Designing a minibinder for a DUF1540 domain-containing protein

How does a helical binder hold on to a surface of loops and short helices, rich in glutamates, small polar residues and exposed backbone? Water already suits these groups, so a binder has to compensate for the water it displaces. That is the problem posed by this site on the target, a DUF1540 domain-containing protein from Eubacteriales.

Target sequence: MPKLNCCANNCTHNSENYCCRNQIDVGGENATHSGGTCCESFQESDGSFTNSIQSPNTNLSIACNATNCIHNSNCQCDAESVSVSGVSACTSEQTECSSFYAR

Starting minibinder, 93 residues: SNPADEILLEAIKLIRIFLKKAKKIPPEIRRELERRIEELERKVRRGEGITREDALELQIEARMASREAVKAGLLPPGIRRIFELIKEFLKRQ

Computed backbone of the complex, before any changes:
């Protein structure tokens, strides 16, 4: 399971750049570069309600549709570490897997 | 035009509104997205169907433009609806 660093600071699942989900989905069907990818599990925090207790994970399962990535094995990420960018993102489409590397 | 193509045409309409409000995105990213939406409209007018691959390329280019708008401190209306419509088209393929 990859170690994840997530910079999407507006995601309700983000806790100090860790993700509180046990699994995320990365989109990027037909992507040929990192800009074609995104975290589809992103959920914008509105600040009005959160579960005040979340269990951040350093490692998690990453399902990924970016089959052109060298780290993709049967739609699962097998990288040792993954970085997701998206500072100030308001939607999943404004996030990006920065660890994408085309075959 | 078929019903699926009309879904993507609605997304294109919203993308044009987005581009009018997102003045500060890099010209090359704006130009590629404009070229894409014009090409897709022409395909529909010629009676050619919009393909899954066409919609995936539009999605990628719209993502890039949307991210540049965020970097510029913009949040143009309709961005979530644009991506909802593109996803709806893709589900019908």
């Amino acid at each position: 399971m990859p170690k994840l660093n997530c910079c999407a600071n507006n995601c309700t699942h983000n806790s100090e750049n860790y993700c509180c989900r046990n699994q995320i989905d990365v989109g990027g069907e037909n992507a040929t570069h990192s800009g074609g990818t995104c975290c589809e599990s992103f959920q914008e925090s509105d600040g009005s309600f959160t579960n005040s207790i979340q269990s951040p994970n350093t490692n998690l399962s990453i399902a990924c549709n970016a089959t052109n990535c060298i780290h993709n094995s049967n739609c699962q990420c097998d990288a040792e570490s993954v970085s997701v960018s998206g500072v100030s993102a308001c939607t999943s489409e404004q996030t990006e897997c920065s660890s994408f590397y085309a075959r | 035009s078929n019903p699926a193509d009309e879904i993507l045409l609605e997304a294109i309409k919203l993308i044009r509104i987005f581009l009018k409000k997102a003045k500060k995105i890099p010209p090359e990213i704006r130009r590629e997205l404009e070229r894409r939406i014009e090409e897709l409209e022409r395909k529909v007018r010629r009676g050619e169907g919009i393909t899954r691959e066409d919609a995936l390329e539009l999605q990628i280019e719209a993502r890039m433009a949307s991210r540049e708008a965020v970097k510029a401190g913009l949040l143009p209306p309709g961005i979530r609806r644009i991506f909802e419509l593109i996803k709806e088209f893709l589900k019908r393929q």

Every structure and outcome here is a computed prediction, not a measurement. The binder initially meets the target through helices 3 and 4. Each round makes replacements in the baseline, the best binder so far, and is judged against it.

Problem: Which direction does binding move with R52A and R67Y, both in helix 3?

Solution: Sharply downward, by prediction. Binder Arg52 forms a salt bridge with target Glu29, while Arg67 pairs with target Glu96 and hydrogen-bonds to the backbone of Gly35, Thr37, Glu93 and Thr95. The variant has no reliable placement, perhaps because both positive charges are gone.

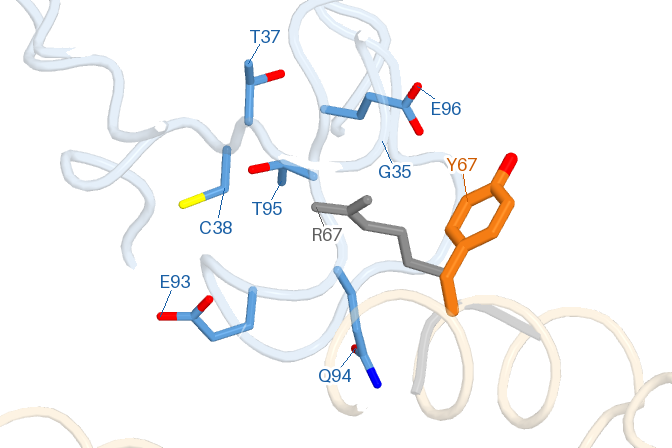
R67Y overlaid on the baseline pose near target Gly35, Thr37 and Glu96, with the old side chain gray, the new one orange and target residues blue. Throughout, dashed lines are the polar contacts of just the one model drawn; only those that persist from model to model count as bonds in the text.

Problem: Would R67M and F83V strengthen the binder's grip?

Solution: No, the predicted grip is far weaker. Methionine cannot supply arginine's charge or donate its hydrogen bonds, and valine is smaller than helix 4's Phe83, which rests against target Glu93. With the resulting arrangement uncertain, either loss could be responsible.

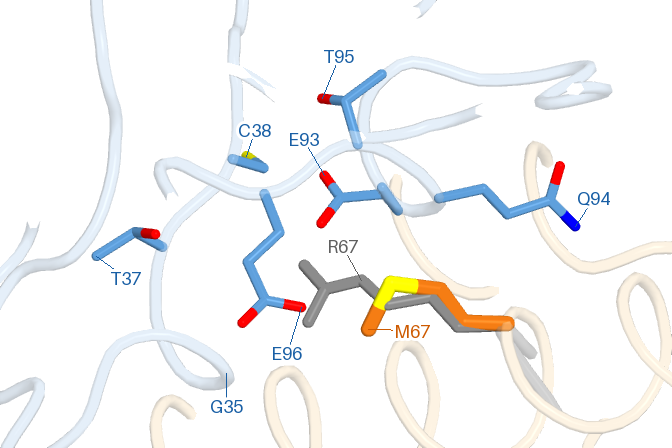
R67M overlaid on the baseline pose, beside target Gly35, Glu93 and Glu96.

Problem: A quick check on L56G with Q59N, in helix 3: gain, loss or wash?

Solution: A large predicted loss. Binder Leu56 lies against target Glu29 and Asn30, whereas Gln59 only grazes target Glu93. No dependable complex emerges. Glycine may cost both packing and helix stability, though its effect is not isolated.

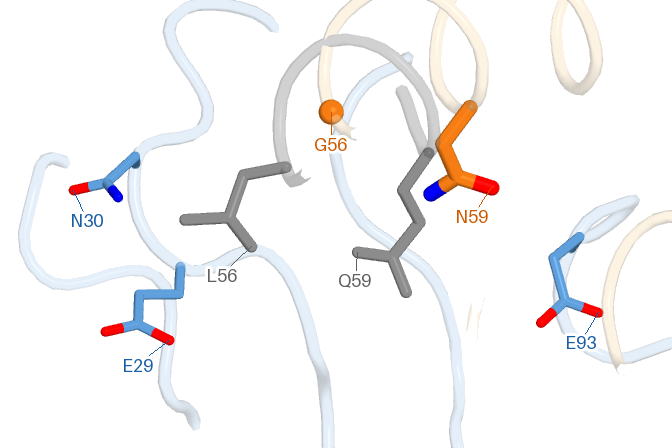
L56G and Q59N with target Glu29, Asn30 and Glu93.

Problem: How would R67G and F83N change engagement with the target?

Solution: They greatly weaken predicted engagement. Glycine removes the side chain that reaches the target's backbone and Glu96, and asparagine replaces the ring against Glu93 with a small amide. Both losses plausibly help leave the binder without a clear position.

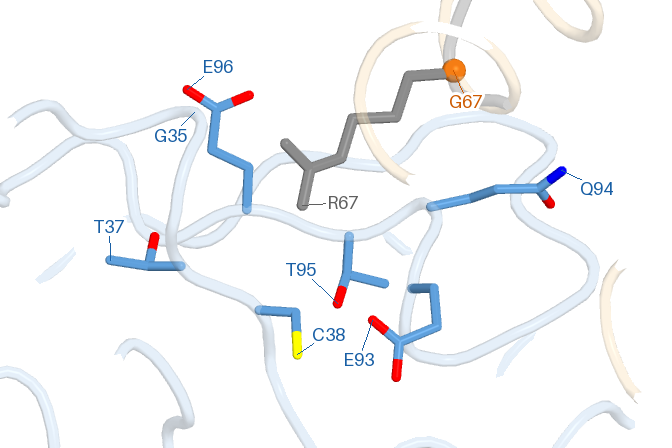
R67G overlaid on the baseline pose, near target Thr37, Thr95 and Glu96.

Problem: Which way does binding move with L75Q, in the loop between helices 3 and 4?

Solution: Upward, by prediction. Binder Leu75 has no lasting contact, but Gln75 hydrogen-bonds to target Gln94 and the backbone of Ser88, and rests against Cys90. An amide seems to suit these polar partners, which leucine's side chain cannot satisfy. This variant becomes the baseline.

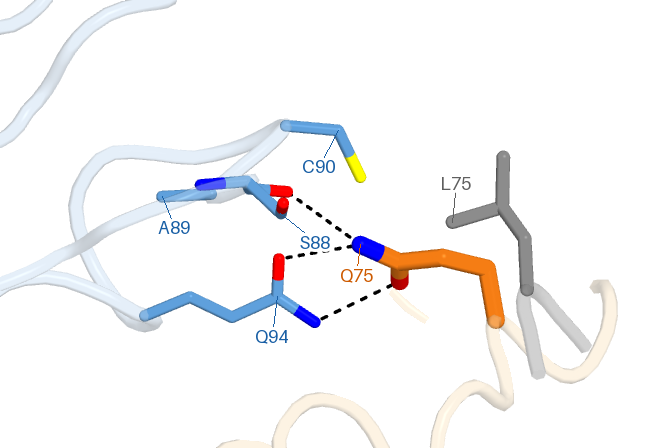
L75Q with target Ser88, Cys90 and Gln94.

Problem: Would F83L tighten the binder's hold?

Solution: No, the modelled hold is far weaker. Binder Phe83 packs against target Glu93, and with leucine the binder cannot be placed reliably. Hydrophobic character alone appears insufficient, so the ring's size or shape may matter.

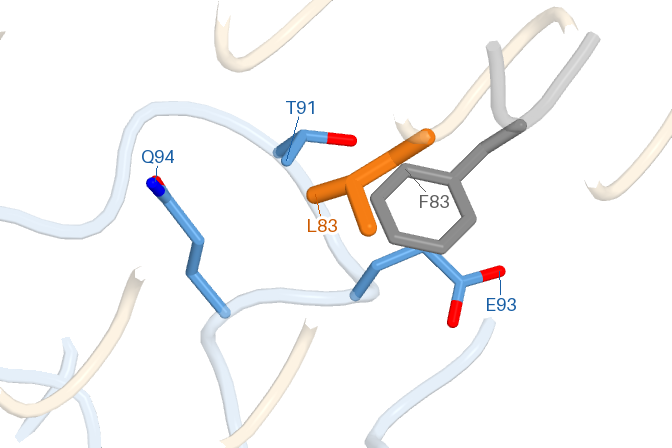
F83L with target Thr91, Glu93 and Gln94.

Problem: Are L56Y and V70A, both in helix 3, a gain, a loss or a wash?

Solution: A predicted gain. Binder Tyr56 only brushes target Glu29, Asn30, Ala31 and Gly36, and Ala70 keeps valine's contact with target Ser88 but not Gln94. Binder Ser66 now packs against that glutamine and trades its earlier hydrogen bond for a backbone one. The Arg52 salt bridge disappears, as does binder Ile60's packing against target Gly36. These contacts do not readily explain the gain. Both replacements carry forward.

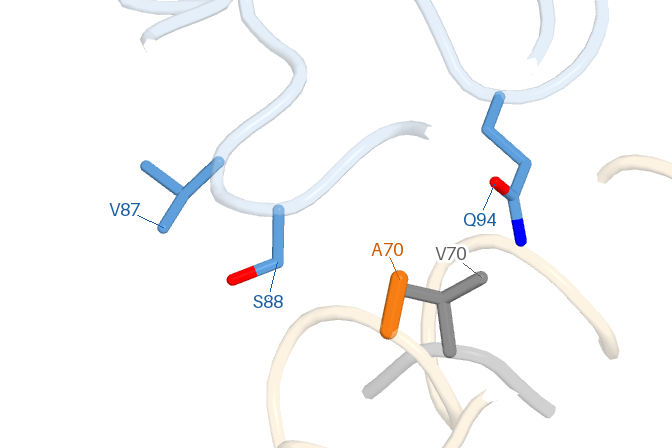
V70A with target Val87, Ser88 and Gln94.

Problem: How would I79V, in helix 4, change engagement?

Solution: It weakens predicted engagement. Either side chain merely skims target Thr91 and Gln94. Binder Arg80 stops packing against target Cys90 while Ile60 regains target Gly36, leaving the cause unclear.

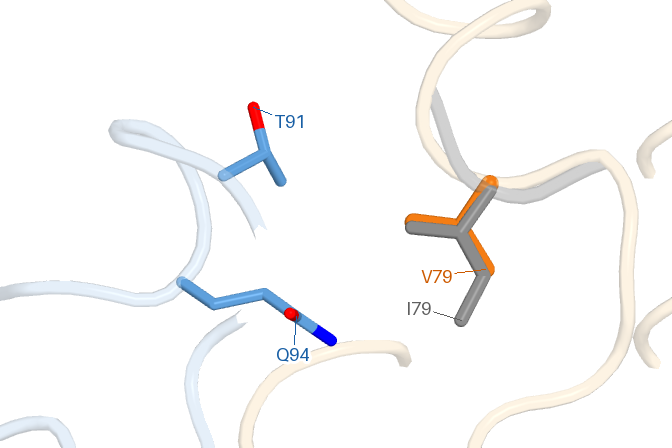
I79V with target Thr91 and Gln94.

Problem: Which direction does binding move with R63Y, in helix 3, and I79L?

Solution: Steeply downward in the model. Binder Arg63 hydrogen-bonds to the backbone of target Gly36 and lies against Glu93, while binder Ile79 makes only light contact. The variant has no trustworthy pose. A rigid ring may fit poorly at 63, but I79L could also contribute.

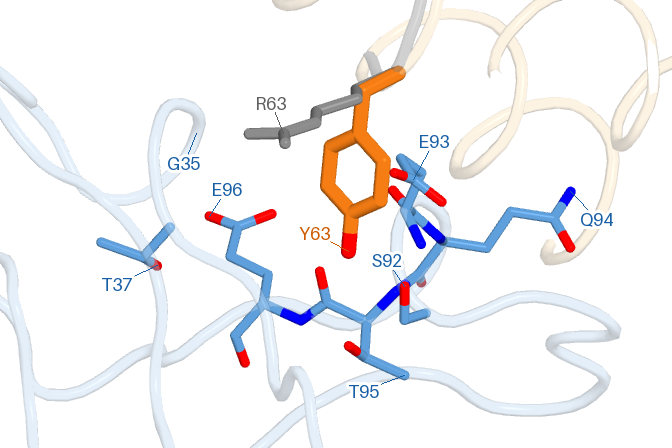
R63Y overlaid on the baseline pose, near target Gly35, Thr37 and Glu93.

Problem: Would R63M and R67K strengthen the grip?

Solution: No, predicted binding stays roughly where it was. Binder Met63 loses arginine's backbone hydrogen bond but packs against target Gly36, Cys38 and Glu93. Binder Lys67 keeps the salt bridge to target Glu96 and the backbone bonds, except that to Glu93. Added packing, including binder Ile60 on target Gly36 and Met64 on target His33, may offset the losses. The baseline stays.

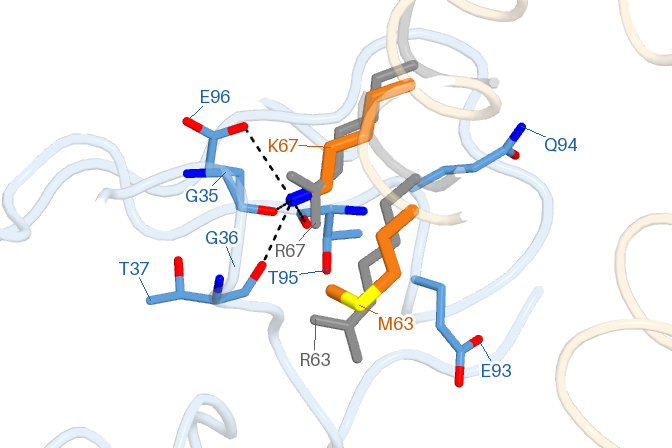
R63M and R67K with target Gly36, Glu93 and Glu96.

Problem: A quick check on Y56L with R67K: gain, loss or wash?

Solution: A computed gain. The restored Leu56 packs against target Glu29, which tyrosine only brushed. Binder Lys67 gives up the backbone bond to target Glu93 but holds Gly35, Thr37, Thr95 and Glu96. Binder Arg52 recovers its salt bridge, and Glu53 and Ile60 engage target Asn30, although binder Ser66 loses its packing. A closer fit at that target loop may help, but neither replacement earns sole credit. Both enter the baseline.

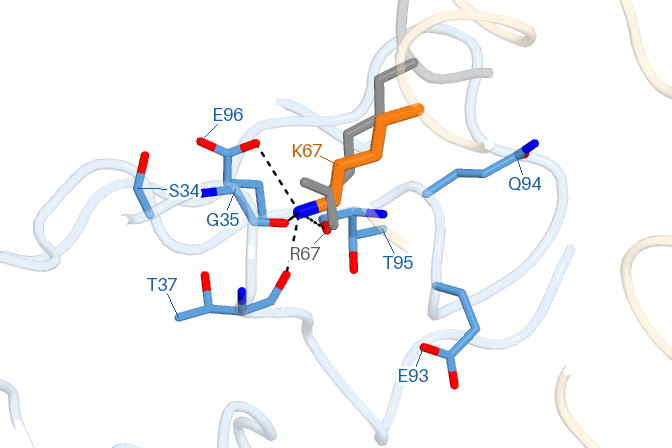
R67K with target Gly35, Thr37, Thr95 and Glu96.

Problem: How would I60W, in helix 3, alter engagement?

Solution: It greatly weakens modelled engagement. Isoleucine sits against target Asn30 and Gly36, whereas tryptophan touches Ala31, His33 and Gly36. The contacts alone do not explain so large a drop, though the ring may be too bulky for a close fit.

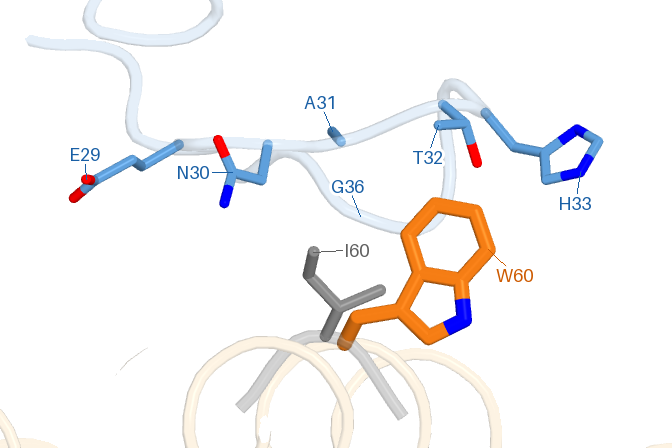
I60W with target Asn30, Ala31, His33 and Gly36.

Problem: Which way does binding move with K87F, in helix 4?

Solution: Far downward, by prediction. Binder Lys87 forms salt bridges with target Glu40 and Glu93, while phenylalanine finds no stable partner. Binder Arg63 also loses its bridge to target Glu40. This acidic patch appears to favor a positive charge.

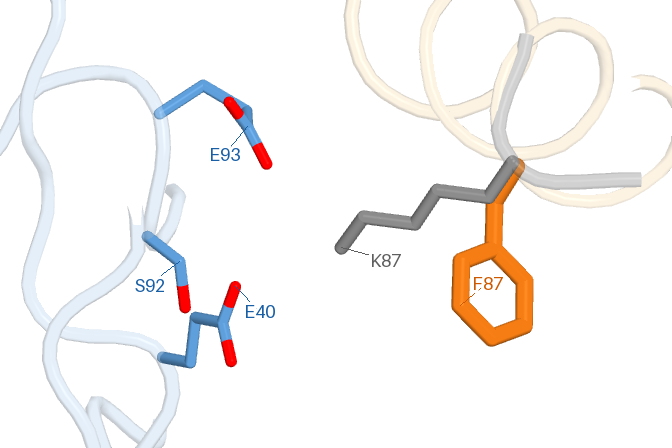
K87F with target Glu40, Ser92 and Glu93.

Problem: Would E53L and R63D, both in helix 3, strengthen the grip?

Solution: No, the expected grip is much weaker. Leucine cannot reproduce Glu53's hydrogen bond to target Asn30, and aspartate puts a negative charge where Arg63 pairs with target Glu40 and Glu93. Repulsion is plausible, but there is no reliable complex to inspect.

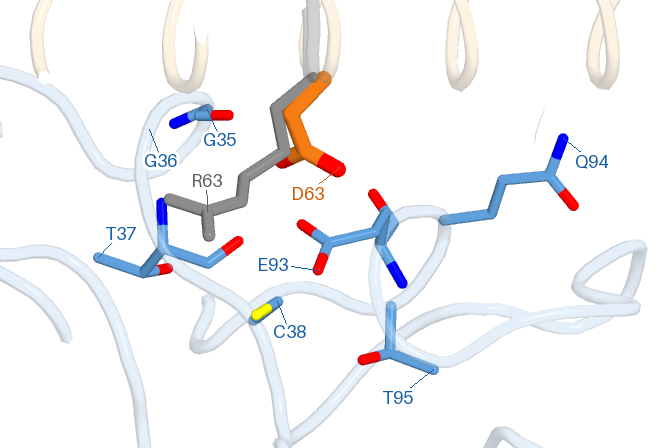
R63D overlaid on the baseline pose, near target Gly36, Thr37 and Glu93.

Problem: Is K67L with Q75M a gain, a loss or a wash?

Solution: A large predicted loss. Binder Leu67 still touches target Gln94 and Glu96, and Met75 touches target Cys90, but the hydrogen bonds from both positions and lysine's salt bridge vanish. Binder Ser66 also loses its bonds to target Gln94. Packing apparently cannot substitute for this polar network.

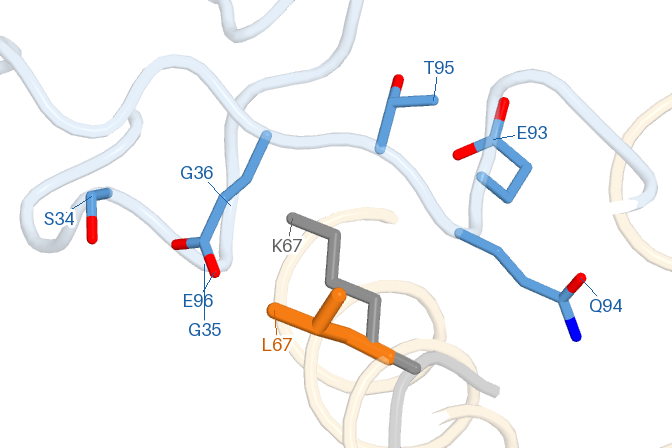
K67L with target Gly35, Gln94 and Glu96.

Problem: How would E53D and R63G change engagement?

Solution: They weaken computed engagement. Binder Asp53 preserves the hydrogen bond to target Asn30, but Gly63 hardly reaches target Glu93 and lacks arginine's salt bridges and its bond to target Gly36. That suggests position 63 as the cause, without isolating it.

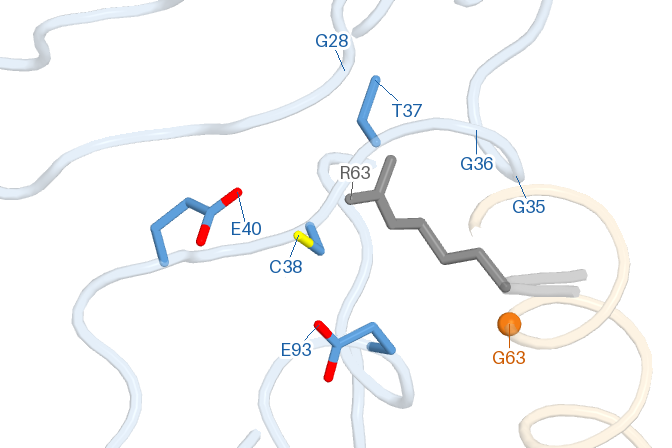
R63G with target Gly36, Glu40 and Glu93.

Problem: Which direction does binding move with K67S?

Solution: Sharply downward in the prediction. Serine hydrogen-bonds to the backbone of target Glu93 but loses lysine's bonds to Gly35, Thr37 and Thr95 and its salt bridge with Glu96. It likely lacks both the reach and the charge for this spot.

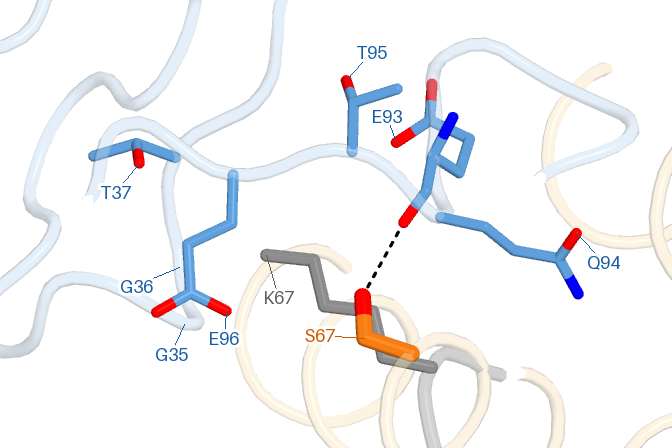
K67S with target Gly35, Thr37, Glu93 and Glu96.

The best design overall is the baseline from round 11, predicted to bind far better than the start. It carries R67K, V70A and L75Q, with position 56 back to leucine.

Final sequence: SNPADEILLEAIKLIRIFLKKAKKIPPEIRRELERRIEELERKVRRGEGITREDALELQIEARMASKEAAKAGLQPPGIRRIFELIKEFLKRQ

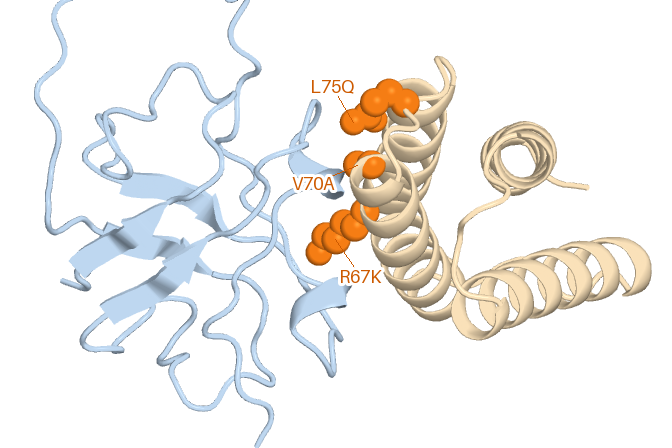
The final complex, with the target pale blue, the binder pale orange and side chains that differ from the start as orange spheres.

The predictions favor long, positive side chains facing this target's glutamates and exposed backbone. Binder position 67 takes lysine or arginine to reach target Gly35, Thr37, Thr95 and Glu96. Binder Lys87 and Arg63 pair with target Glu40 and Glu93, although methionine at 63 is tolerated alongside R67K. Binder Arg52 and Arg80 add salt bridges whose individual worth is untested.

Around these charges, the predictions favor a hydrogen-bonding glutamine at binder position 75, phenylalanine at 83 and isoleucine at 60 and 79, with room for alanine at 70. They argue against short or uncharged residues at 67, tryptophan at 60, phenylalanine at 87 and smaller side chains at 83, and, from paired replacements only, against aspartate, glycine or tyrosine at 63.